Our target is human lysosomal thioesterase PPT2.

Target sequence: SYKPVIVVHGLFDSSYSFRHLLEYINETHPGTVVTVLDLFDGRESLRPLWEQVQGFREAVVPIMAKAPQGVHLICYSQGGLVCRALLSVMDDHNVDSFISLSSPQMGQYGDTDYLKWLFPTSMRSNLYRICYSPWGQEFSICNYWHDPHHDDLYLNASSFLALINGERDHPNATVWRKNFLRVGHLVLIGGPDDGVITPWQSSFFGFYDANETVLEMEEQLVYLRDSFGLKTLLARGAIVRCPMAGISHTAWHSNRTLYETCIEPWLS

Starting antibody Fv, numbered sequentially along each chain: VH: QVQLVQSGAEVKKPGSSVKVSCKASGGTFSDYAISWVRQAPGQGLEYLGYIIPIFGTAKYNEKFKGRVTITADKSTSTAYMELSSLRSEDTAVYYCARGPGYSDFWEGYFDYWGQGTMVTVSS VL: DVVMTQSPLSLPVTLGQPASISCRSSQSLVYRDGNTYLYWFQQRPGQSPRRLIYKVSNRDSGVPDRFSGSGSGTDFTLKISRVEAEDVGVYYCMQGTHWPYTFGQGTKLEIK

Modelled complex:
Amino acid sequence: SYKPVIVVHGLFDSSYSFRHLLEYINETHPGTVVTVLDLFDGRESLRPLWEQVQGFREAVVPIMAKAPQGVHLICYSQGGLVCRALLSVMDDHNVDSFISLSSPQMGQYGDTDYLKWLFPTSMRSNLYRICYSPWGQEFSICNYWHDPHHDDLYLNASSFLALINGERDHPNATVWRKNFLRVGHLVLIGGPDDGVITPWQSSFFGFYDANETVLEMEEQLVYLRDSFGLKTLLARGAIVRCPMAGISHTAWHSNRTLYETCIEPWLS
Amino acid sequence: QVQLVQSGAEVKKPGSSVKVSCKASGGTFSDYAISWVRQAPGQGLEYLGYIIPIFGTAKYNEKFKGRVTITADKSTSTAYMELSSLRSEDTAVYYCARGPGYSDFWEGYFDYWGQGTMVTVSS
Amino acid sequence: DVVMTQSPLSLPVTLGQPASISCRSSQSLVYRDGNTYLYWFQQRPGQSPRRLIYKVSNRDSGVPDRFSGSGSGTDFTLKISRVEAEDVGVYYCMQGTHWPYTFGQGTKLEIK
């Protein structure tokens, strides 16, 4: 029999968005227990990410307890950050495959299509004024906003991303790294036509330098210092990179080819 | 040159609702948080909540849990505060105030206030 | 909630004399970015509050230089070097570091 699968949704999202993914899993892995967590739906997905992590932790504990052989996580967009933090704070997780589906793992520096349409000049160069404030950090978008031109503000003000990346000192950092390293595989999925995740390479732990040149995962300080275990996982052969062109941000969980290529092989 | 103009005074019965408007002019509405603060007669200031219009949702003081709703309409540059299940102790002047922005006004914590809206709750 | 305690609550002052208003918070107001989000407001009779001081010590444009703010951590002070008749009103401190944001009780300044 197949390991249970837990699905965590993204910003302004709900469990209904994953109906096609559920169909694909049922077709290729019949009998698999799939739970799409129905927490922090819609506007509730704007709550601080640490609140979301706590709520999702409470929901996954009984599922993991009933599956001593392990579980898989499929985590979409903002949900991938929630899941990575979850794997860091749970000393008792039994996750085999952590499948990160177009998630802004190194942060976000891009306007939504809605904001671009309303404001002719890009808002991304100014959003740091809101996000790196006590007011802004009460909203999830700002918890992973990463302005490469104001890195000092990011490092000092981020209540979430700078901590789980080990970019700012935290007394639990060593324990968080140990917990995260218990994962069997880290499967990174994303692509250049996503249209939302900016840079799209954030889904693969790449990100902009101060000149907006993308540095790949292996060039990132957090990788080189092995702050939360990326270098260790790569050396272990546990990181799988599965880029795919031609998929927009809302289509990752409803594209059959993406599922068969990037997700299906990891649902043992 | 930023101005916040609020709707007029209201008299309400206990158990009803009130919706106060706050129209912004002289600046870009989406640049700022809009906060709501009230002041009972002869008393101090009390913070109700704020909205960041870009995100289209608000954060509320738990004291008013379930009774306060703060919204924004970007097309009219207007924020709204609705307080339901009114009680006599909700009698107060309700103010809107500008919060931090992302353009030219990054230090705009409460730098502009509306004129206030008196809400009287009596039977 | 962070409690903001002002002292005194009533402050009768002779014209031309200095005035000092204390504000104490129940927790440090230093945010993780190094800033301290402490504000002072003046409310003249019948008017909306007006910001005087932002982030502890920064005077707003148009606020006379006789007003000054100081303090750190949990203890803050608003000083008026020479009180004038137009300074009559209620003065509030407010913290913007910890949600929910809270105000002091107010200090009523009067000319005796």

Every structure and outcome here was predicted by computation, and none was measured in an experiment.

The first variant combined H:A33V, H:P100L and H:Y102K in the heavy chain with L:Y31F in the light chain. H:A33 and H:P100 had rested on W135 of the target, whose residues carry no prefix. H:Y102 had touched M123, N126, R129 and I130, and L:Y31 had covered S133 and P134. This variant was predicted to lose a great deal of affinity, so the starting design remained the parent sequence. No reliable pose emerged, which left us unable to blame any one change.

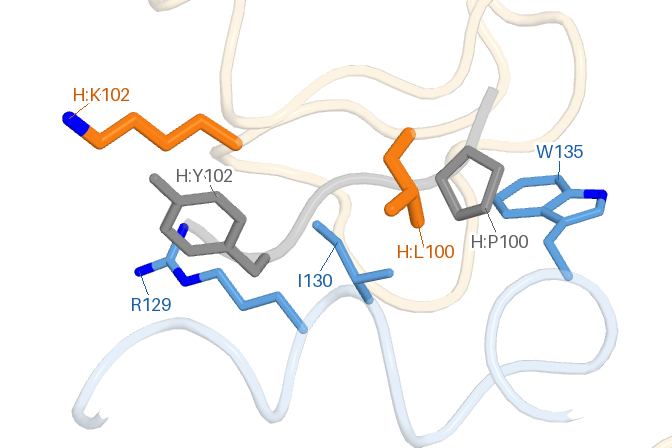
H:Y102K and H:P100L near R129, I130 and W135, with the old binder overlaid on the new pose, old side chains gray, new ones orange and target residues blue. Throughout, dashed lines are the polar contacts of just the one model drawn; the discussion ignores those that don't recur across predictions.

Next came H:S103D in CDR-H3, where the serine's backbone had hydrogen-bonded to R129. With the aspartate present, the binder's grip was expected to hold about steady, and the change was not kept. The new residue only grazed R129, so placing an acid near that arginine apparently created no useful salt bridge.

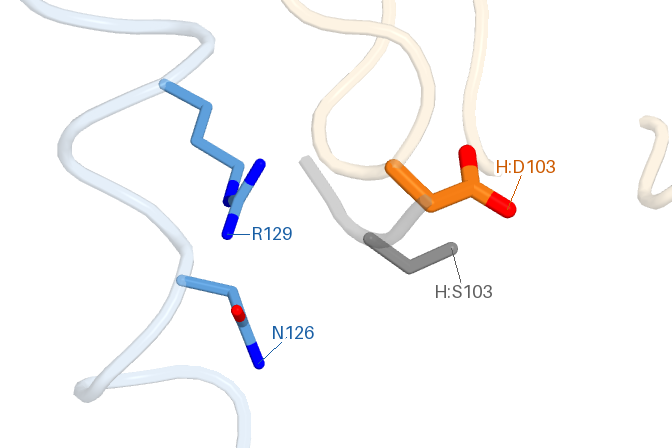
H:S103D with target residues N126 and R129.

The third variant paired H:Y102F with L:K55E. The tyrosine had lain against M123, N126, R129 and I130, while the lysine had no lasting contact. The model suggested that this variant should bind less tightly than the parent sequence, and it was set aside. The pose shifted, and H:F102, lacking the hydroxyl, settled among F119, W135 and F139 with a backbone hydrogen bond to S122. H:A33 and H:Y50 both lost W135, which may explain the cost. L:E55 stayed clear of the target, though an effect of its reversed charge could not be excluded.

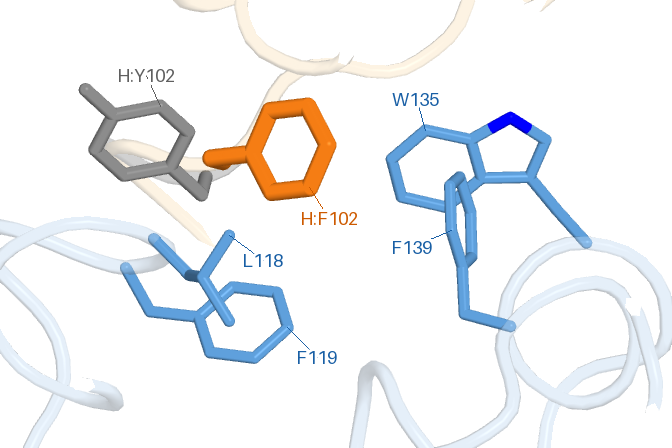
H:Y102F among L118, F119, W135 and F139, with the old binder overlaid on the new pose.

Now consider H:Y102F together with H:T57I, H:F105Y and L:W99R. H:Y102 started from the same patch around R129, H:T57 had touched L46 and F139, and the other two had no steady partner. With these in place, predicted binding rose sharply, and this variant became the parent sequence.

The pose shifted here too, putting H:F102 in a hydrophobic pocket of F119, L127, I130, W135 and F139. L:R99 formed a salt bridge with E138, and H:Y50 moved its hydrogen bond from the W135 backbone to that same glutamate. H:I57 leaned on L46, while H:Y105 remained unengaged. The phenylalanine had also appeared in a losing variant, so one plausible reading is that it paid off once an arginine secured E138. No variant separated these contributions.

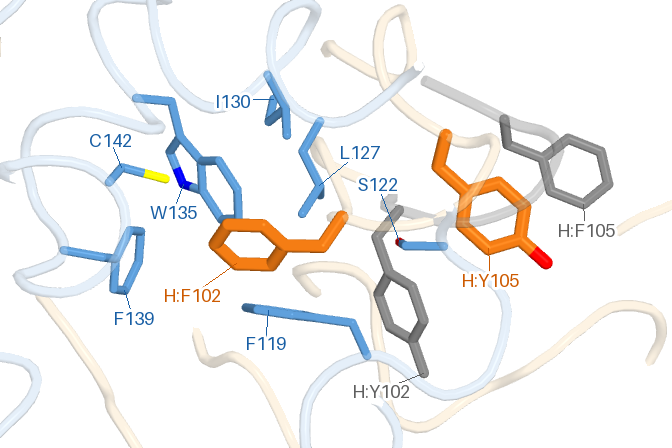
H:Y102F and H:F105Y with F119, L127, I130, W135 and F139, the old binder overlaid on the new pose.

H:E107S then removed a CDR-H3 charge that had no regular contact with PPT2. The variant was predicted to keep roughly the affinity of the parent sequence, and it was not adopted. The serine found no partner either. Elsewhere, H:Y105 replaced H:W106 against R129 and H:I54 lost a backbone hydrogen bond to R43, rearrangements that seemed to have little net effect.

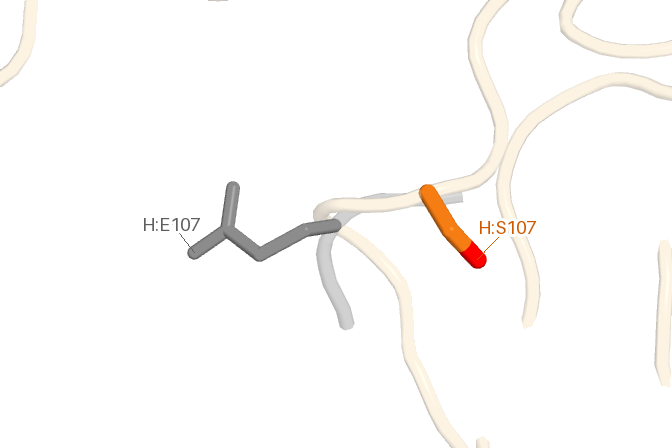
H:E107S, with no target residue near enough to be drawn.

The sixth variant added a methyl group in two places, through H:S103T and L:G96A. The serine had been hydrogen-bonding to T121, and the glycine just reached P134. Given both changes, the modelled hold on the target stayed about the same, and the parent sequence stood. H:T103 brushed P120, T121, S122 and I130, and L:A96 still only skimmed P134. Presumably neither methyl was buried enough to matter.

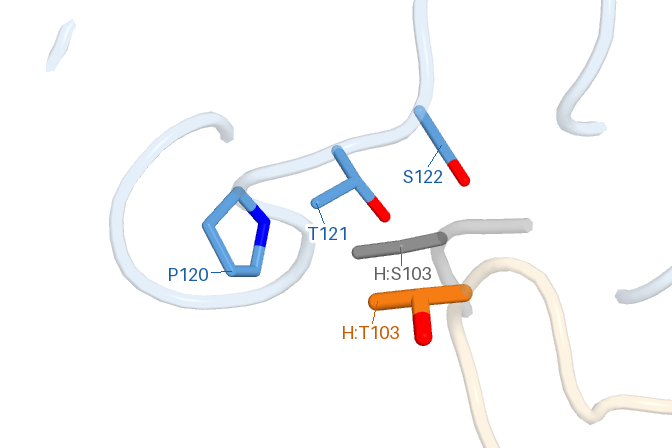
H:S103T beside P120, T121 and S122.

Over in CDR-L1 came L:D33N and L:G34A. The aspartate had rested on Y132, and the glycine had no stable contact. By prediction, this variant should bind about as well as the parent sequence, and neither change was retained. L:N33 hydrogen-bonded to the backbone of Y132. Such a bond often just replaces one to water, which may be why it brought no clear benefit.

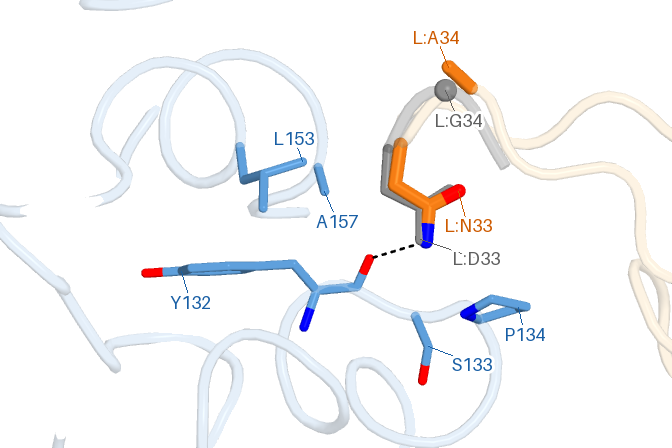
L:D33N and L:G34A near Y132, S133, P134, L153 and A157.

In CDR-H2, H:I54M was combined with H:I57F. H:I54 had bonded to R43 through its backbone, and H:I57 had sat against L46. With the pair in place, computed binding stayed level, leaving the parent sequence as it was. The methionine reached W117 and L118, the phenylalanine traded L46 for R47 and F139, and H:A33 and H:G101 picked up W135. These added contacts did not explain the flat result.

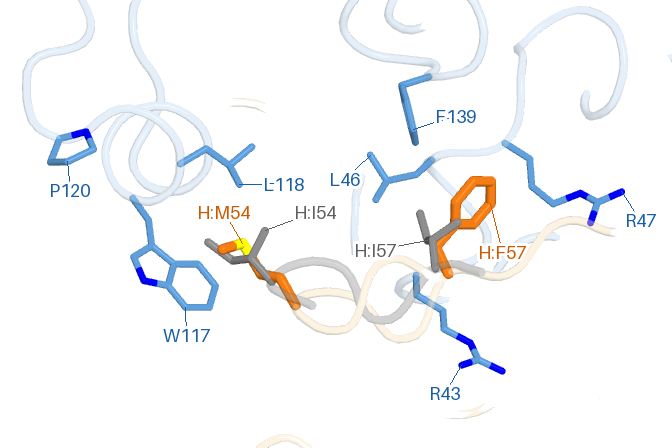
H:I57F and H:I54M with R43, L46, R47, W117, L118 and F139.

The ninth variant joined H:I54M to H:S103P, at positions that had hydrogen-bonded to R43 and T121, respectively. It was predicted to lose affinity and was dropped. H:M54 touched L118, while H:P103 made only glancing contact with S122 and I130, and its neighbor H:F102 came away from F139. Proline has no hydroxyl and restricts the backbone, so it may have disturbed the seating of that ring, although it was never tried alone.

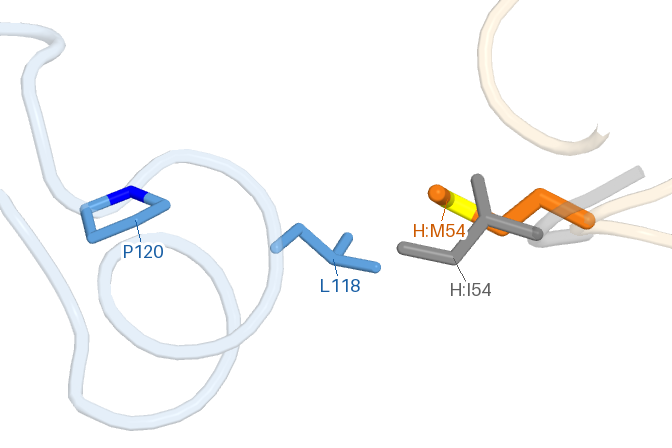
H:I54M near L118 and P120.

H:I54M appeared again with H:Y50W and L:G96A. H:Y50 had lain on W135 and hydrogen-bonded to E138, H:I54 had its backbone bond to R43, and L:G96 was at the edge of P134. Provided all three changes were present, the binder's hold was expected to tighten, and this became the parent sequence.

H:W50 spanned W135 and F139, and H:M54 kept the bond to R43 while touching W117. H:A33 regained W135, H:F55 reached W117, and the H:A58 backbone bonded to R47. L:A96 still hardly met P134. The broader indole on an aromatic patch was the likeliest contributor, since the other two changes had appeared before without a gain, but that remained an inference.

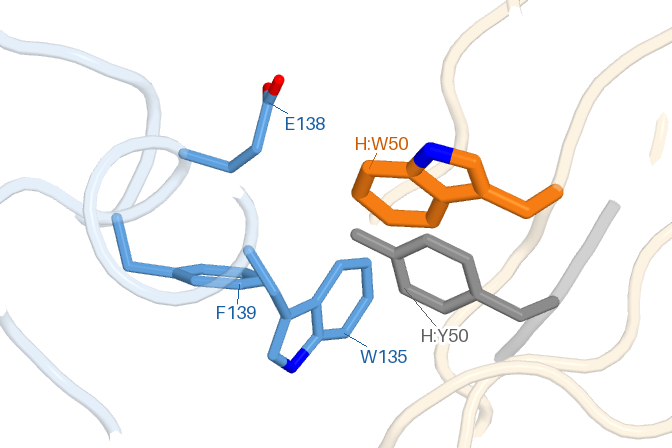
H:Y50W with W135, E138 and F139.

The next variant carried H:K59R, H:S103T, H:G108Y and L:G34A. The lysine had formed salt bridges with E51 and E138, the serine had touched T121, and neither glycine had a steady partner. The prediction was that it should bind slightly more tightly than the parent sequence, which it therefore replaced.

The changed residues offered little explanation. H:R59 gave up the salt bridges and sat near the like-charged R47, H:T103 made only faint contacts, and H:Y108 and L:A34 made no lasting ones. However, H:D104 gained a hydrogen bond to S122 and H:W106 reached W135, so the small gain may have come from CDR-H3 settling differently.

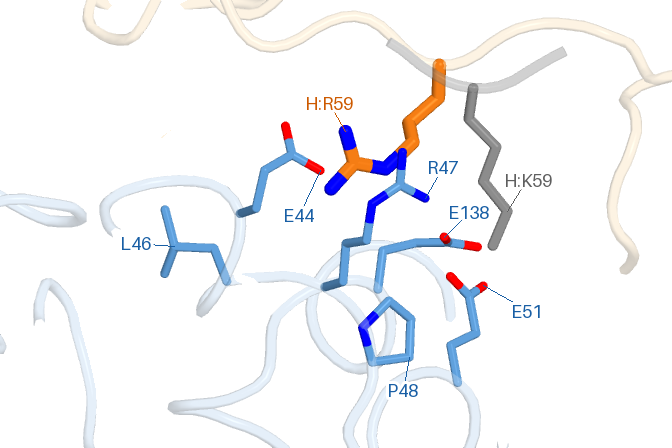
H:K59R with L46, R47, E51 and E138.

Then came L:Y31M alone, replacing the tyrosine that lay over S133 and P134. With methionine in place, predicted binding fell steeply, and the change was rejected. The model gave no dependable pose from which to read new contacts. Aromatic rings often stack well on proline, and a flexible methionine probably could not supply the same flat surface.

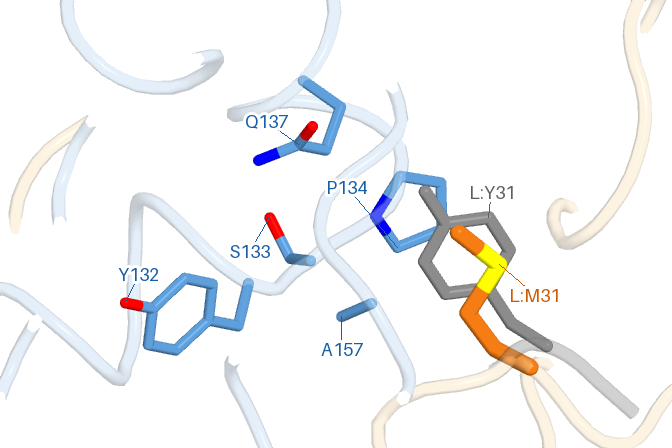
L:Y31M near Y132, S133, P134, Q137 and A157.

Another variant combined H:D104N, H:W106Y and L:Y31V. H:D104 had hydrogen-bonded to S122 and N126, H:W106 had covered I130, S133 and W135, and L:Y31 had its place on S133 and P134. This variant was computed to lose much of its affinity and was discarded. H:N104 moved to R129, which H:Y106 scarcely reached, and L:V31 kept only P134. Losing the light-chain tyrosine was a reasonable suspect, given the methionine result, but the lost CDR-H3 contacts could also have contributed.

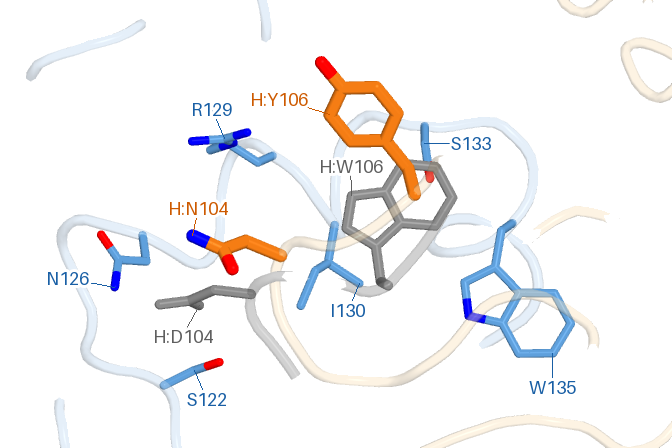
H:D104N and H:W106Y with S122, N126, R129, I130, S133 and W135.

H:D31Y, H:Y105D and L:R59L changed three residues that had no persistent contact with the target. With these present, the predicted grip held about steady, and the parent sequence was kept. H:Y31 found P120 and the other two stayed unengaged. CDR-H2 gained some contacts while H:F102 lost L118, so the gains may have been too peripheral or simply offset.

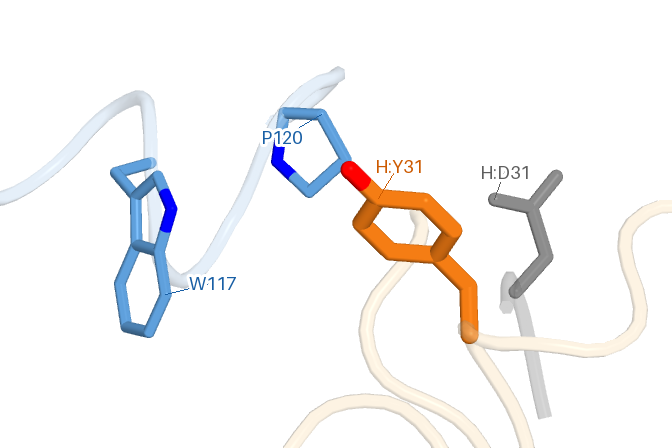
H:D31Y near W117 and P120.

The best design overall was thus the eleventh variant, predicted to bind far better than the start and modelled with a confident interface. It carried H:Y50W, H:I54M, H:T57I, H:K59R, H:Y102F, H:S103T, H:F105Y and H:G108Y, along with L:G34A, L:G96A and L:W99R.

Its sequence: VH: QVQLVQSGAEVKKPGSSVKVSCKASGGTFSDYAISWVRQAPGQGLEYLGWIIPMFGIARYNEKFKGRVTITADKSTSTAYMELSSLRSEDTAVYYCARGPGFTDYWEYYFDYWGQGTMVTVSS VL: DVVMTQSPLSLPVTLGQPASISCRSSQSLVYRDANTYLYWFQQRPGQSPRRLIYKVSNRDSGVPDRFSGSGSGTDFTLKISRVEAEDVGVYYCMQATHRPYTFGQGTKLEIK

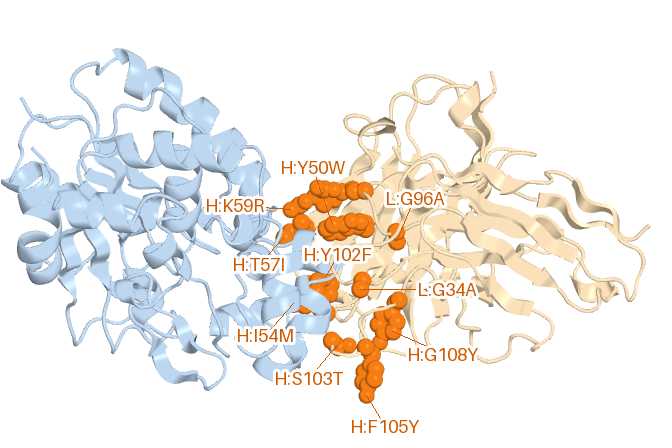
The whole final complex, with PPT2 pale blue, the binder pale orange and the side chains that differ from the start as orange spheres.

So what did PPT2 want from a binder? The predictions favored aromatic side chains around W135 and F139: tryptophan at H:50, phenylalanine at H:102 and tryptophan at H:106, with the compact H:A33 and H:P100 alongside. They favored hydrophobic H:F55 and H:I57 against L46, an arginine at L:99 facing E51 and E138, and an aspartate at H:104 bonding to S122 and N126. Most of that evidence came from combined changes and modelled contacts, so these features are best taken as a set. The clearest single preference was for keeping tyrosine at L:31, over S133 and P134.

As for what to avoid, every variant that replaced L:Y31 was predicted to bind far more weakly. Lysine at H:102 and proline at H:103 also deserved suspicion, as did H:Y102F without the changes that accompanied its success. Extra contacts at the rim, such as those to Y132 or P120, did little for predicted binding.